Substitutions in an antibody Fv designed against nuclear transport factor 2

The target is nuclear transport factor 2 from Bos taurus: MGDKPIWEQIGSSFIQHYYQLFDNDRTQLGAIYIDASCLTWEGQQFQGKAAIVEKLSSLPFQKIQHSITAQDHQPTPDSCIISMVVGQLKADEDPIMGFHQMFLLKNINDAWVCTNDMFRLALHNFG

The starting Fv, with VH and VL each numbered sequentially, is: VH: QITLKESGPTLVKPTQTLTLTCSFSGFSLSTSSLALGWIRQPPGKALEWLALIFSNGMASHTTSLKTRLTISKDTSKNQVVLTMTNMDPVDTATYYCARLPVFSTKYSGFFDIWGQGTTVTVSS VL: ELVLTQPPSVSAAPGQKVTISCSGSSSKYTNFTVSWYQQLPGTAPKLLIYDDNKRPSGIPDRFSGSKSGTSATLGITGLQTGDEADYYCGTFLIMAMRFVFGGGTELTVL

Predicted structure:
Amino acid sequence: MGDKPIWEQIGSSFIQHYYQLFDNDRTQLGAIYIDASCLTWEGQQFQGKAAIVEKLSSLPFQKIQHSITAQDHQPTPDSCIISMVVGQLKADEDPIMGFHQMFLLKNINDAWVCTNDMFRLALHNFG
Amino acid sequence: QITLKESGPTLVKPTQTLTLTCSFSGFSLSTSSLALGWIRQPPGKALEWLALIFSNGMASHTTSLKTRLTISKDTSKNQVVLTMTNMDPVDTATYYCARLPVFSTKYSGFFDIWGQGTTVTVSS
Amino acid sequence: ELVLTQPPSVSAAPGQKVTISCSGSSSKYTNFTVSWYQQLPGTAPKLLIYDDNKRPSGIPDRFSGSKSGTSATLGITGLQTGDEADYYCGTFLIMAMRFVFGGGTELTVL
């Protein structure tokens, strides 16, 4: 009977919107987060919408472009969505870098917002 | 061959909690794009969607009643349960359960099979 | 946030054609499909039209649906006294995970 799970459709639409907004004007990402949101950016933790937007707005580049390679989406028992993204980004004139990002999405007032966000550049060690 | 049947009390007192059960047969709530929903209709009034639940437990509720509604499922019994707290006379209505297939790539969802409904009166 | 508005009532003579409108109002939702439900007196609703213009098995082709933008129309030709019922439009908003019904239209066959 149906085809694509609804959490996959919602998750992929959020991811498309998130990076479009991030790459065009990341100062407007405040609507994506709530006061209870947590961000871990390369191991540094930021709590609350204000701190998160301040961190993202202050990142040291003028231009950035994300290219999504793969994404996975799962429903949680309490009707949230886990979305995992693997891709590449190019900031200014820097070399293209891989990245991983995970979002926890919650529906609040007909909008899907991010309550948990973890970002890492894809830097690997054989150790 | 597909059937849905609502069951529960027909009379509750104000402030009590209403529990309604939708028992279904002829299909399995195991397909990730299939949900069951609850709709109510006060006497002489319009249909009002209340809540829905997908096979994986993902659920949603109408905003105005979100704090009063809980929807859950018991797949082993082919049942979906709606609980509504703090009942009031304005909640007097016929309550229906219905099946909701969703085709997310086509922006499609519709209630294809309905139960016969159960009438709940909220009165002292 | 999406409201589906229907006329409260419509009427027509047997054998005639009637249309019932369903107008969506939203700044946010433009990609949705409409379904129509018939509720005969004293009975549960029944699916009449889905995906804007498709009929489930058993629904005669004198029932039709169309949609343009956020406005949908149910058409009934060859009106019969047994068509006297309440008619509801509805839609499932995928991104919101919510279902919305219109206010309903009472059809009287004179």

All structures and effects described here come from computational prediction, and none has been confirmed by experiment.

VH Phe103Leu, in CDR-H3, is predicted to be strongly deleterious relative to the starting Fv, which serves as the first reference. The phenylalanine lies against target Met1 and Gly2, whereas the leucine variant cannot be placed reliably on the target. The broad aromatic ring may help hold the target's N-terminus in this particular background, although there are no dependable new contacts against which to test that idea. The substitution is not retained.

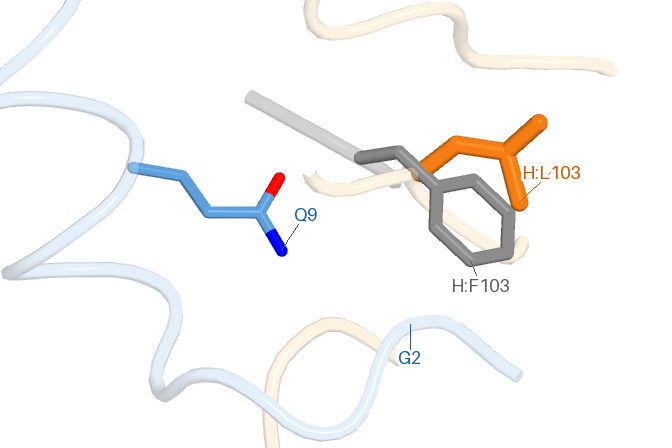
VH Phe103Leu near target Gly2 and Gln9, with the earlier binder overlaid on the new pose, the old side chain in gray, the new one in orange and target residues in blue. In every panel, a dashed line is a polar contact in that particular model; the discussion ignores those that don't recur across predictions.

VH Met58Leu, in CDR-H2, is predicted to destabilize the complex severely. The methionine contacts target Trp7, Ser79, Ile81 and Trp112, a largely hydrophobic group, and with leucine the binding mode becomes uncertain. Because leucine is also nonpolar, the loss suggests that the reach or flexibility of the unbranched side chain matters here. Methionine is kept.

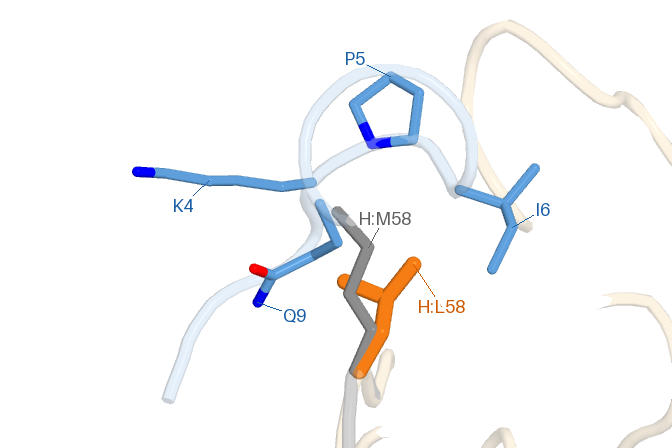
VH Met58Leu with target Lys4, Pro5, Ile6 and Gln9, the earlier binder being overlaid on the new pose.

In CDR-L3, VL Met97Leu is predicted to be highly deleterious. The original side chain rests against target Ile6 and Ile10, on a helix, and Trp112, on a strand. The variant yields no well-defined complex and is discarded. Methionine can plausibly bend to meet both structural elements in a way that the shorter, branched leucine cannot.

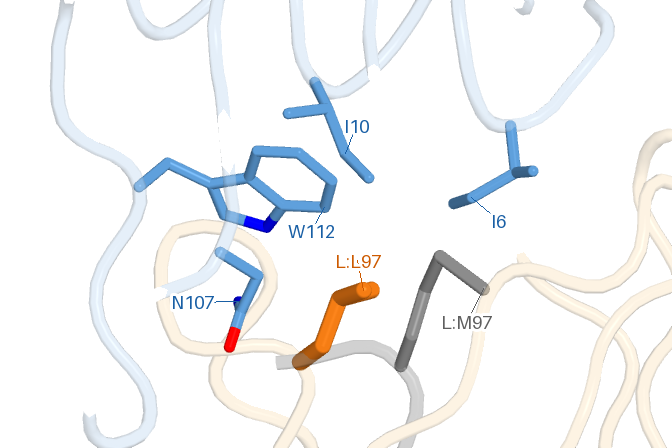
VL Met97Leu with target Ile6, Ile10, Asn107 and Trp112.

The CDR-H3 substitution VH Ser104Tyr is predicted to destabilize the complex greatly. The serine hydrogen-bonds through its backbone to target Asp3, bonds to the backbone of target Lys4 and sits against target Gln9. Tyrosine also carries a hydroxyl, but at the end of a bulky ring that probably does not fit so close an approach. The variant's orientation on the target is unresolved, and the reference is unchanged.

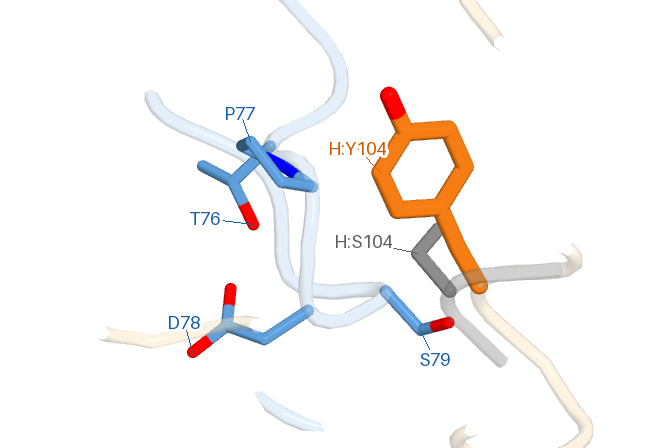
VH Ser104Tyr with target Thr76, Pro77, Asp78 and Ser79, the earlier binder being overlaid on the new pose.

A large deleterious effect is predicted for VH Met58Ala. Alanine removes most of the side chain that reaches target Trp7, Ser79, Ile81 and Trp112, and no trustworthy arrangement of the complex emerges. Together with the leucine variant, this suggests that the position depends on both nonpolar bulk and the particular shape of methionine, which again stays.

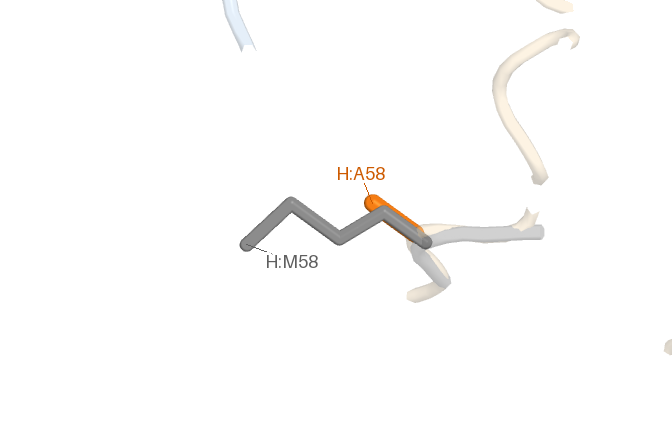
VH Met58Ala, with the earlier binder overlaid on the new pose and no target residue near enough to draw.

VL Ile94Tyr, in CDR-L3, is predicted to be neutral. Tyrosine preserves the isoleucine's contact with target Ile6 and extends to Gln9. Elsewhere, VH Ser33 gains interactions with target Asp3 and Lys4, but VH Ser104 and Thr105 lose hydrogen bonds to that same segment, and VH Met58 separates from target Trp112. The gains and losses appear to cancel, and the variant is not carried forward.

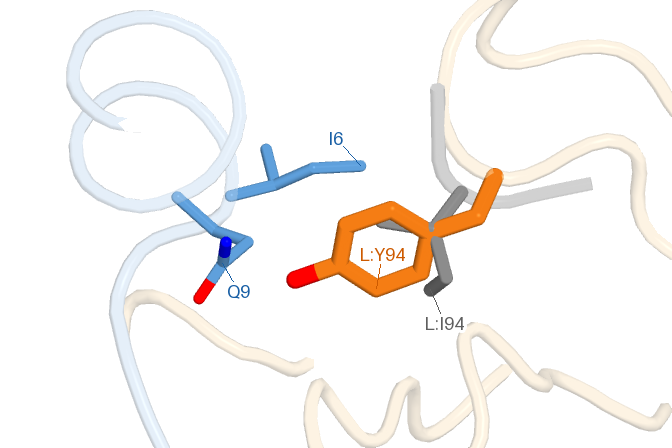
VL Ile94Tyr with target Ile6 and Gln9.

For VH Ala59Phe, in CDR-H2, the predicted stability of the complex is essentially unchanged. The backbone hydrogen bond from this position to target Ser79 persists, and the ring adds packing against the same serine. Meanwhile, VH Phe103 shifts from target Gly2 to Asp3, and VH Met58 loses target Trp112. A small polar partner probably offers a phenyl ring little hydrophobic surface to bury. Alanine remains in the reference.

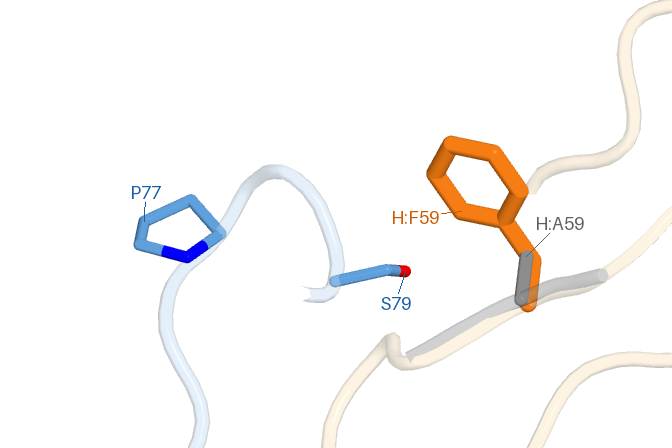
VH Ala59Phe with target Pro77 and Ser79.

VH Arg99Trp, at the base of CDR-H3, is also predicted to be neutral. Arginine only grazes target Met1, whereas tryptophan makes fuller contact with it, and VH Ser33 and Ser104 gain hydrogen bonds to target Asp3. These additions bring no evident advantage, perhaps because a chain terminus tends to be mobile and makes a poor anchor. The substitution is set aside.

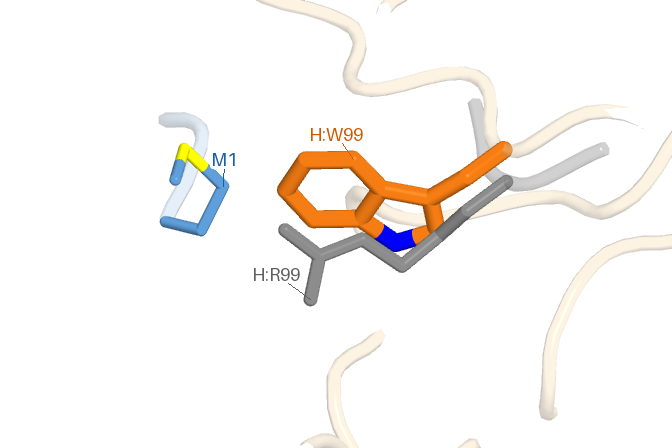
VH Arg99Trp with target Met1.

In CDR-H1, VH Ser32Tyr is predicted neither to stabilize nor to destabilize the complex. Both residues contact target Pro5 and Trp7, so the larger side chain finds no new partner. Hydrogen bonds appear from VL Tyr29 to the backbone of target Asp110 and from the VL Ala96 backbone to target Asn107. They may be offset by lost hydrophobic packing, since VH Met58 leaves target Ile81 and Trp112 and VL Ile94 leaves target Ile6. Serine is retained.

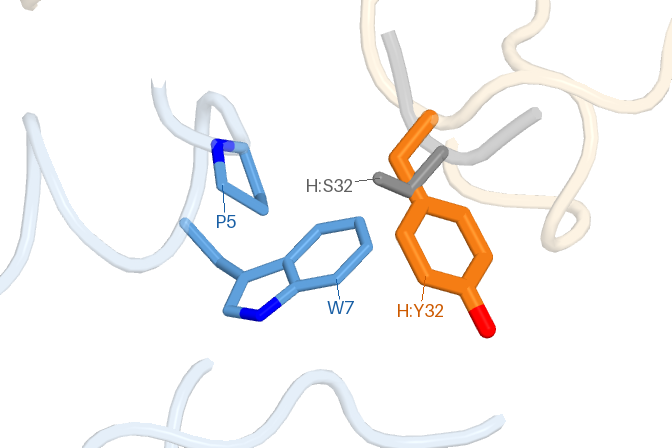
VH Ser32Tyr with target Pro5 and Trp7.

VL Tyr29Phe, in CDR-L1, has a neutral predicted effect. The tyrosine makes only marginal contact with target Asp110, and the phenylalanine has no consistent partner, so the hydroxyl seems dispensable. Elsewhere, VH Arg99 meets target Met1 and VH Tyr107 hydrogen-bonds to target Gln9, while VL Glu1 comes near the like charge of target Asp110. The starting Fv remains the reference.

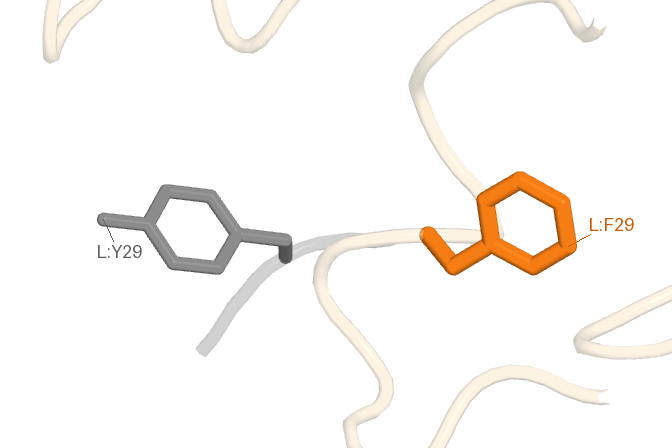
VL Tyr29Phe, with the earlier binder overlaid on the new pose and no target residue within drawing range.

VL Met95Leu, in CDR-L3, is predicted to be beneficial. Methionine contacts target Gln9 and Ile10, whereas leucine sits farther along the helix, against Ser13, Phe14 and His17, while keeping a backbone hydrogen bond with target Trp112. The rest of the interface adjusts as well. VH Ser32 forms a main-chain hydrogen bond with target Ile6, and the VH Val102 backbone bonds to target Asp3 and Gln9. In exchange, VH Met58 gives up target Trp7, and hydrogen bonds are lost between VH Ala59 and target Ser79 and between VH Ser104 and target Lys4. The compact, branched leucine may suit the partly aromatic surface of the helix and so favor a different seating of the Fv. This variant becomes the reference.

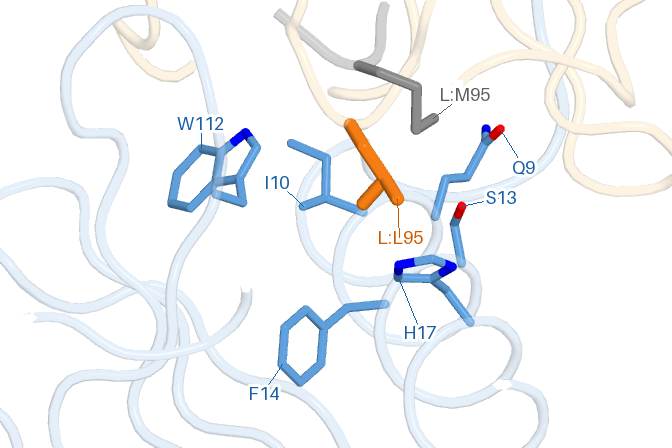
VL Met95Leu with target Gln9, Ile10, Ser13, Phe14, His17 and Trp112.

Against the new reference, VL Lys28Arg is predicted to destabilize the complex. This CDR-L1 lysine bonds to the backbone of target Asp110 in the starting Fv, but in the present background neither it nor arginine engages the target consistently. The differences lie in VH, where Ser32 loses its contact with target Pro5 and its main-chain bond with target Ile6, while Ser60 and Val102 gain contacts with target Asp110 and Ile6, respectively. Contacts at the substituted site do not explain the result, and lysine is kept.

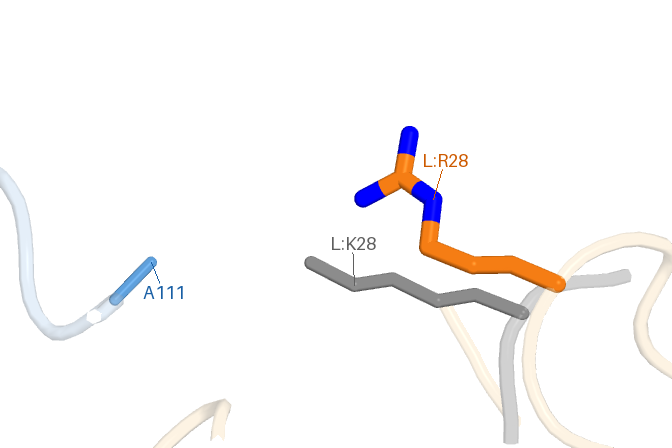
VL Lys28Arg with target Ala111.

VH Asn56Asp, in CDR-H2, is predicted to stabilize the complex. Asparagine lies against target Trp7, whereas the similarly sized but charged aspartate only skims Ile6 and Trp7. VH Ser32 also releases target Trp7, while VH Met58 gains packing with target Ile10 and VH Val102 with target Ile6. Hydrogen bonds to the target's N-terminal loop are rearranged. The aspartate forms no salt bridge with the target, so the benefit may be indirect, arising from closer hydrophobic contact with the helix. The substitution joins VL Met95Leu in the reference.

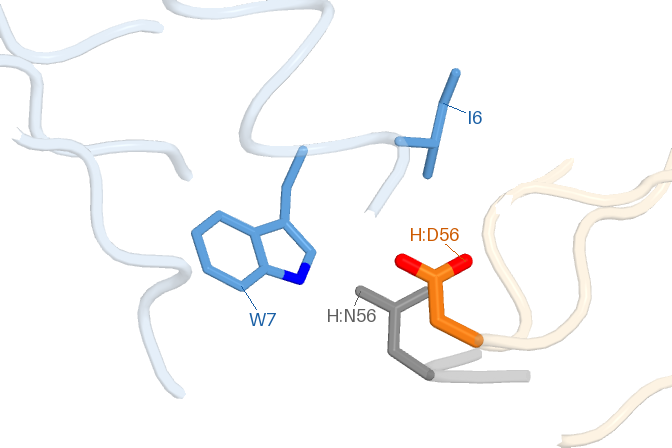
VH Asn56Asp with target Ile6 and Trp7.

The prediction for VH Ala59Lys is neutral. In this background the alanine is only just in contact with target Asp110, and lysine does no more, forming no salt bridge despite its complementary charge. VH Met58 regains target Trp7 and VH Ser32 bonds to the backbone of target Gly2, while VH Pro101 loses target Met1. As with phenylalanine earlier, a larger side chain here seems tolerated but unproductive, and it is not adopted.

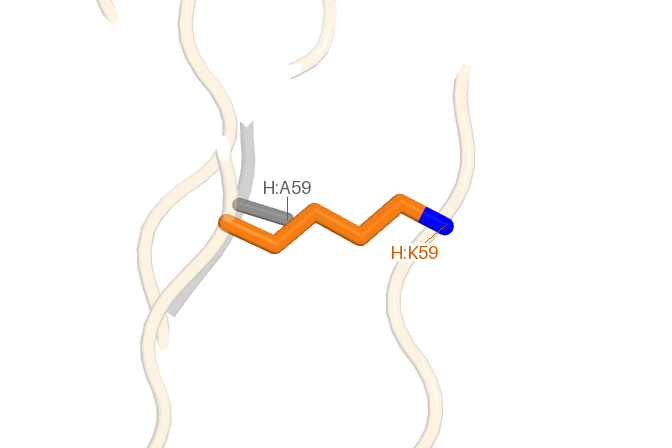
VH Ala59Lys, with no target residue close enough to be shown.

VH Phe103Leu, now made in the reference carrying VL Met95Leu + VH Asn56Asp, is predicted to be slightly beneficial. The phenylalanine's packing with target Met1 and Gly2 gives way to glancing contacts between leucine and target Asp3 and Gln9, which do not by themselves account for the small gain. The contrast with the severe predicted penalty in the starting Fv suggests that, once the binder is seated differently on the helix, it no longer relies on an aromatic ring at the target's N-terminus. The substitution is carried forward.

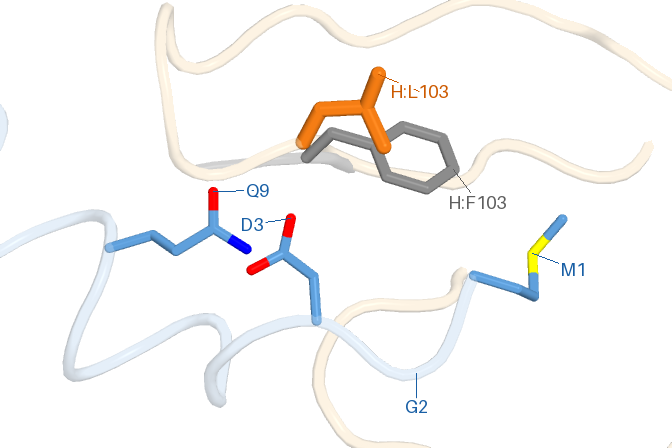
VH Phe103Leu with target Met1, Gly2, Asp3 and Gln9.

VL Ala96Ile, in CDR-L3, is predicted to have no appreciable effect. Alanine brushes target Asp110 and Ala111, and isoleucine settles more fully against Ala111. VH Ser60 also gains a contact with target Asp110, and the VH His61 backbone a hydrogen bond to it. The extra nonpolar contact with so small a residue probably buries too little surface to matter, and the reference stands.

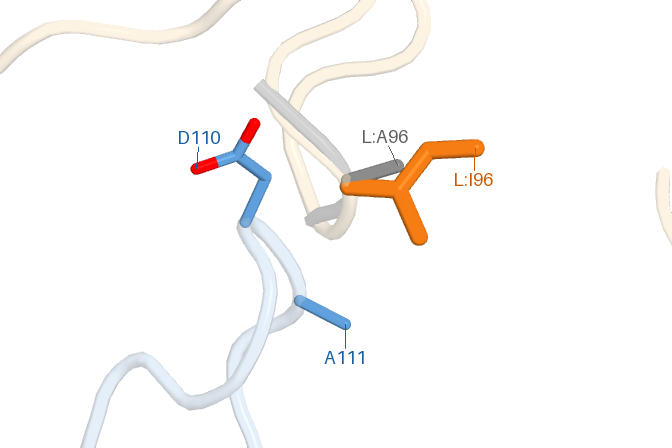
VL Ala96Ile with target Asp110 and Ala111.

The best-ranked design of the series is VH Asn56Asp + VH Phe103Leu + VL Met95Leu. It is predicted to form a far more favorable complex than the starting Fv, although confidence in its modelled interface is only moderate.

Its sequence is: VH: QITLKESGPTLVKPTQTLTLTCSFSGFSLSTSSLALGWIRQPPGKALEWLALIFSDGMASHTTSLKTRLTISKDTSKNQVVLTMTNMDPVDTATYYCARLPVLSTKYSGFFDIWGQGTTVTVSS VL: ELVLTQPPSVSAAPGQKVTISCSGSSSKYTNFTVSWYQQLPGTAPKLLIYDDNKRPSGIPDRFSGSKSGTSATLGITGLQTGDEADYYCGTFLILAMRFVFGGGTELTVL

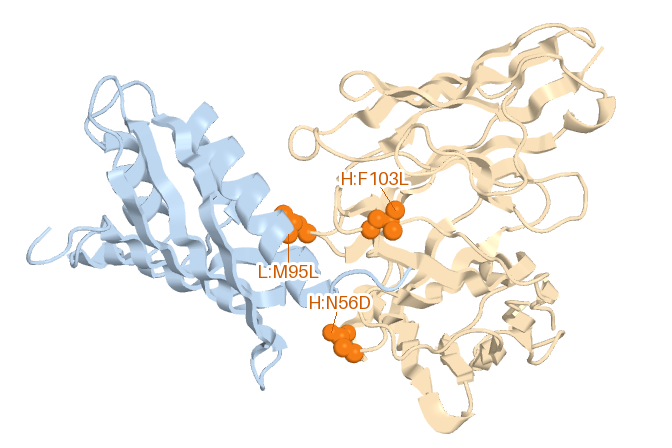
The whole final complex, with the target in pale blue, the binder in pale orange and the side chains that differ from the starting Fv as orange spheres.

Overall, the predictions favor a binder that covers the target helix from Ile6 to His17, together with the neighboring Trp112, using nonpolar side chains of the appropriate shape. VL Leu95 meets target Ser13, Phe14 and His17, VL Ile94 covers target Ile6, Gln9 and Ile10, and VH Phe54 and Val102 also contact target Ile6. Long, flexible methionines are preferred at VH 58 and VL 97, both of which reach target Ile10 and Trp112, whereas leucine is preferred to methionine at VL 95.

Around this core, the models favor small polar residues at VH Ser32, Ser33 and Ser104, which hydrogen-bond to the target's N-terminal loop and the start of the helix. VH Tyr107 bonds to target Ser12 and Ser13, and the framework residue VH Lys66 forms a salt bridge with target Asp110, though no variant tests either position. Aspartate is favored at VH 56, and leucine has a slight edge at VH 103 only in the background carrying the other two retained substitutions. The predictions argue against shortening or branching VH Met58, leucine at VL 97 and a bulky ring at VH 104, all assessed in the starting Fv, and against arginine at VL 28. They offer no reward for simply enlarging the side chains at VH 32, 59 and 99 or VL 94 and 96.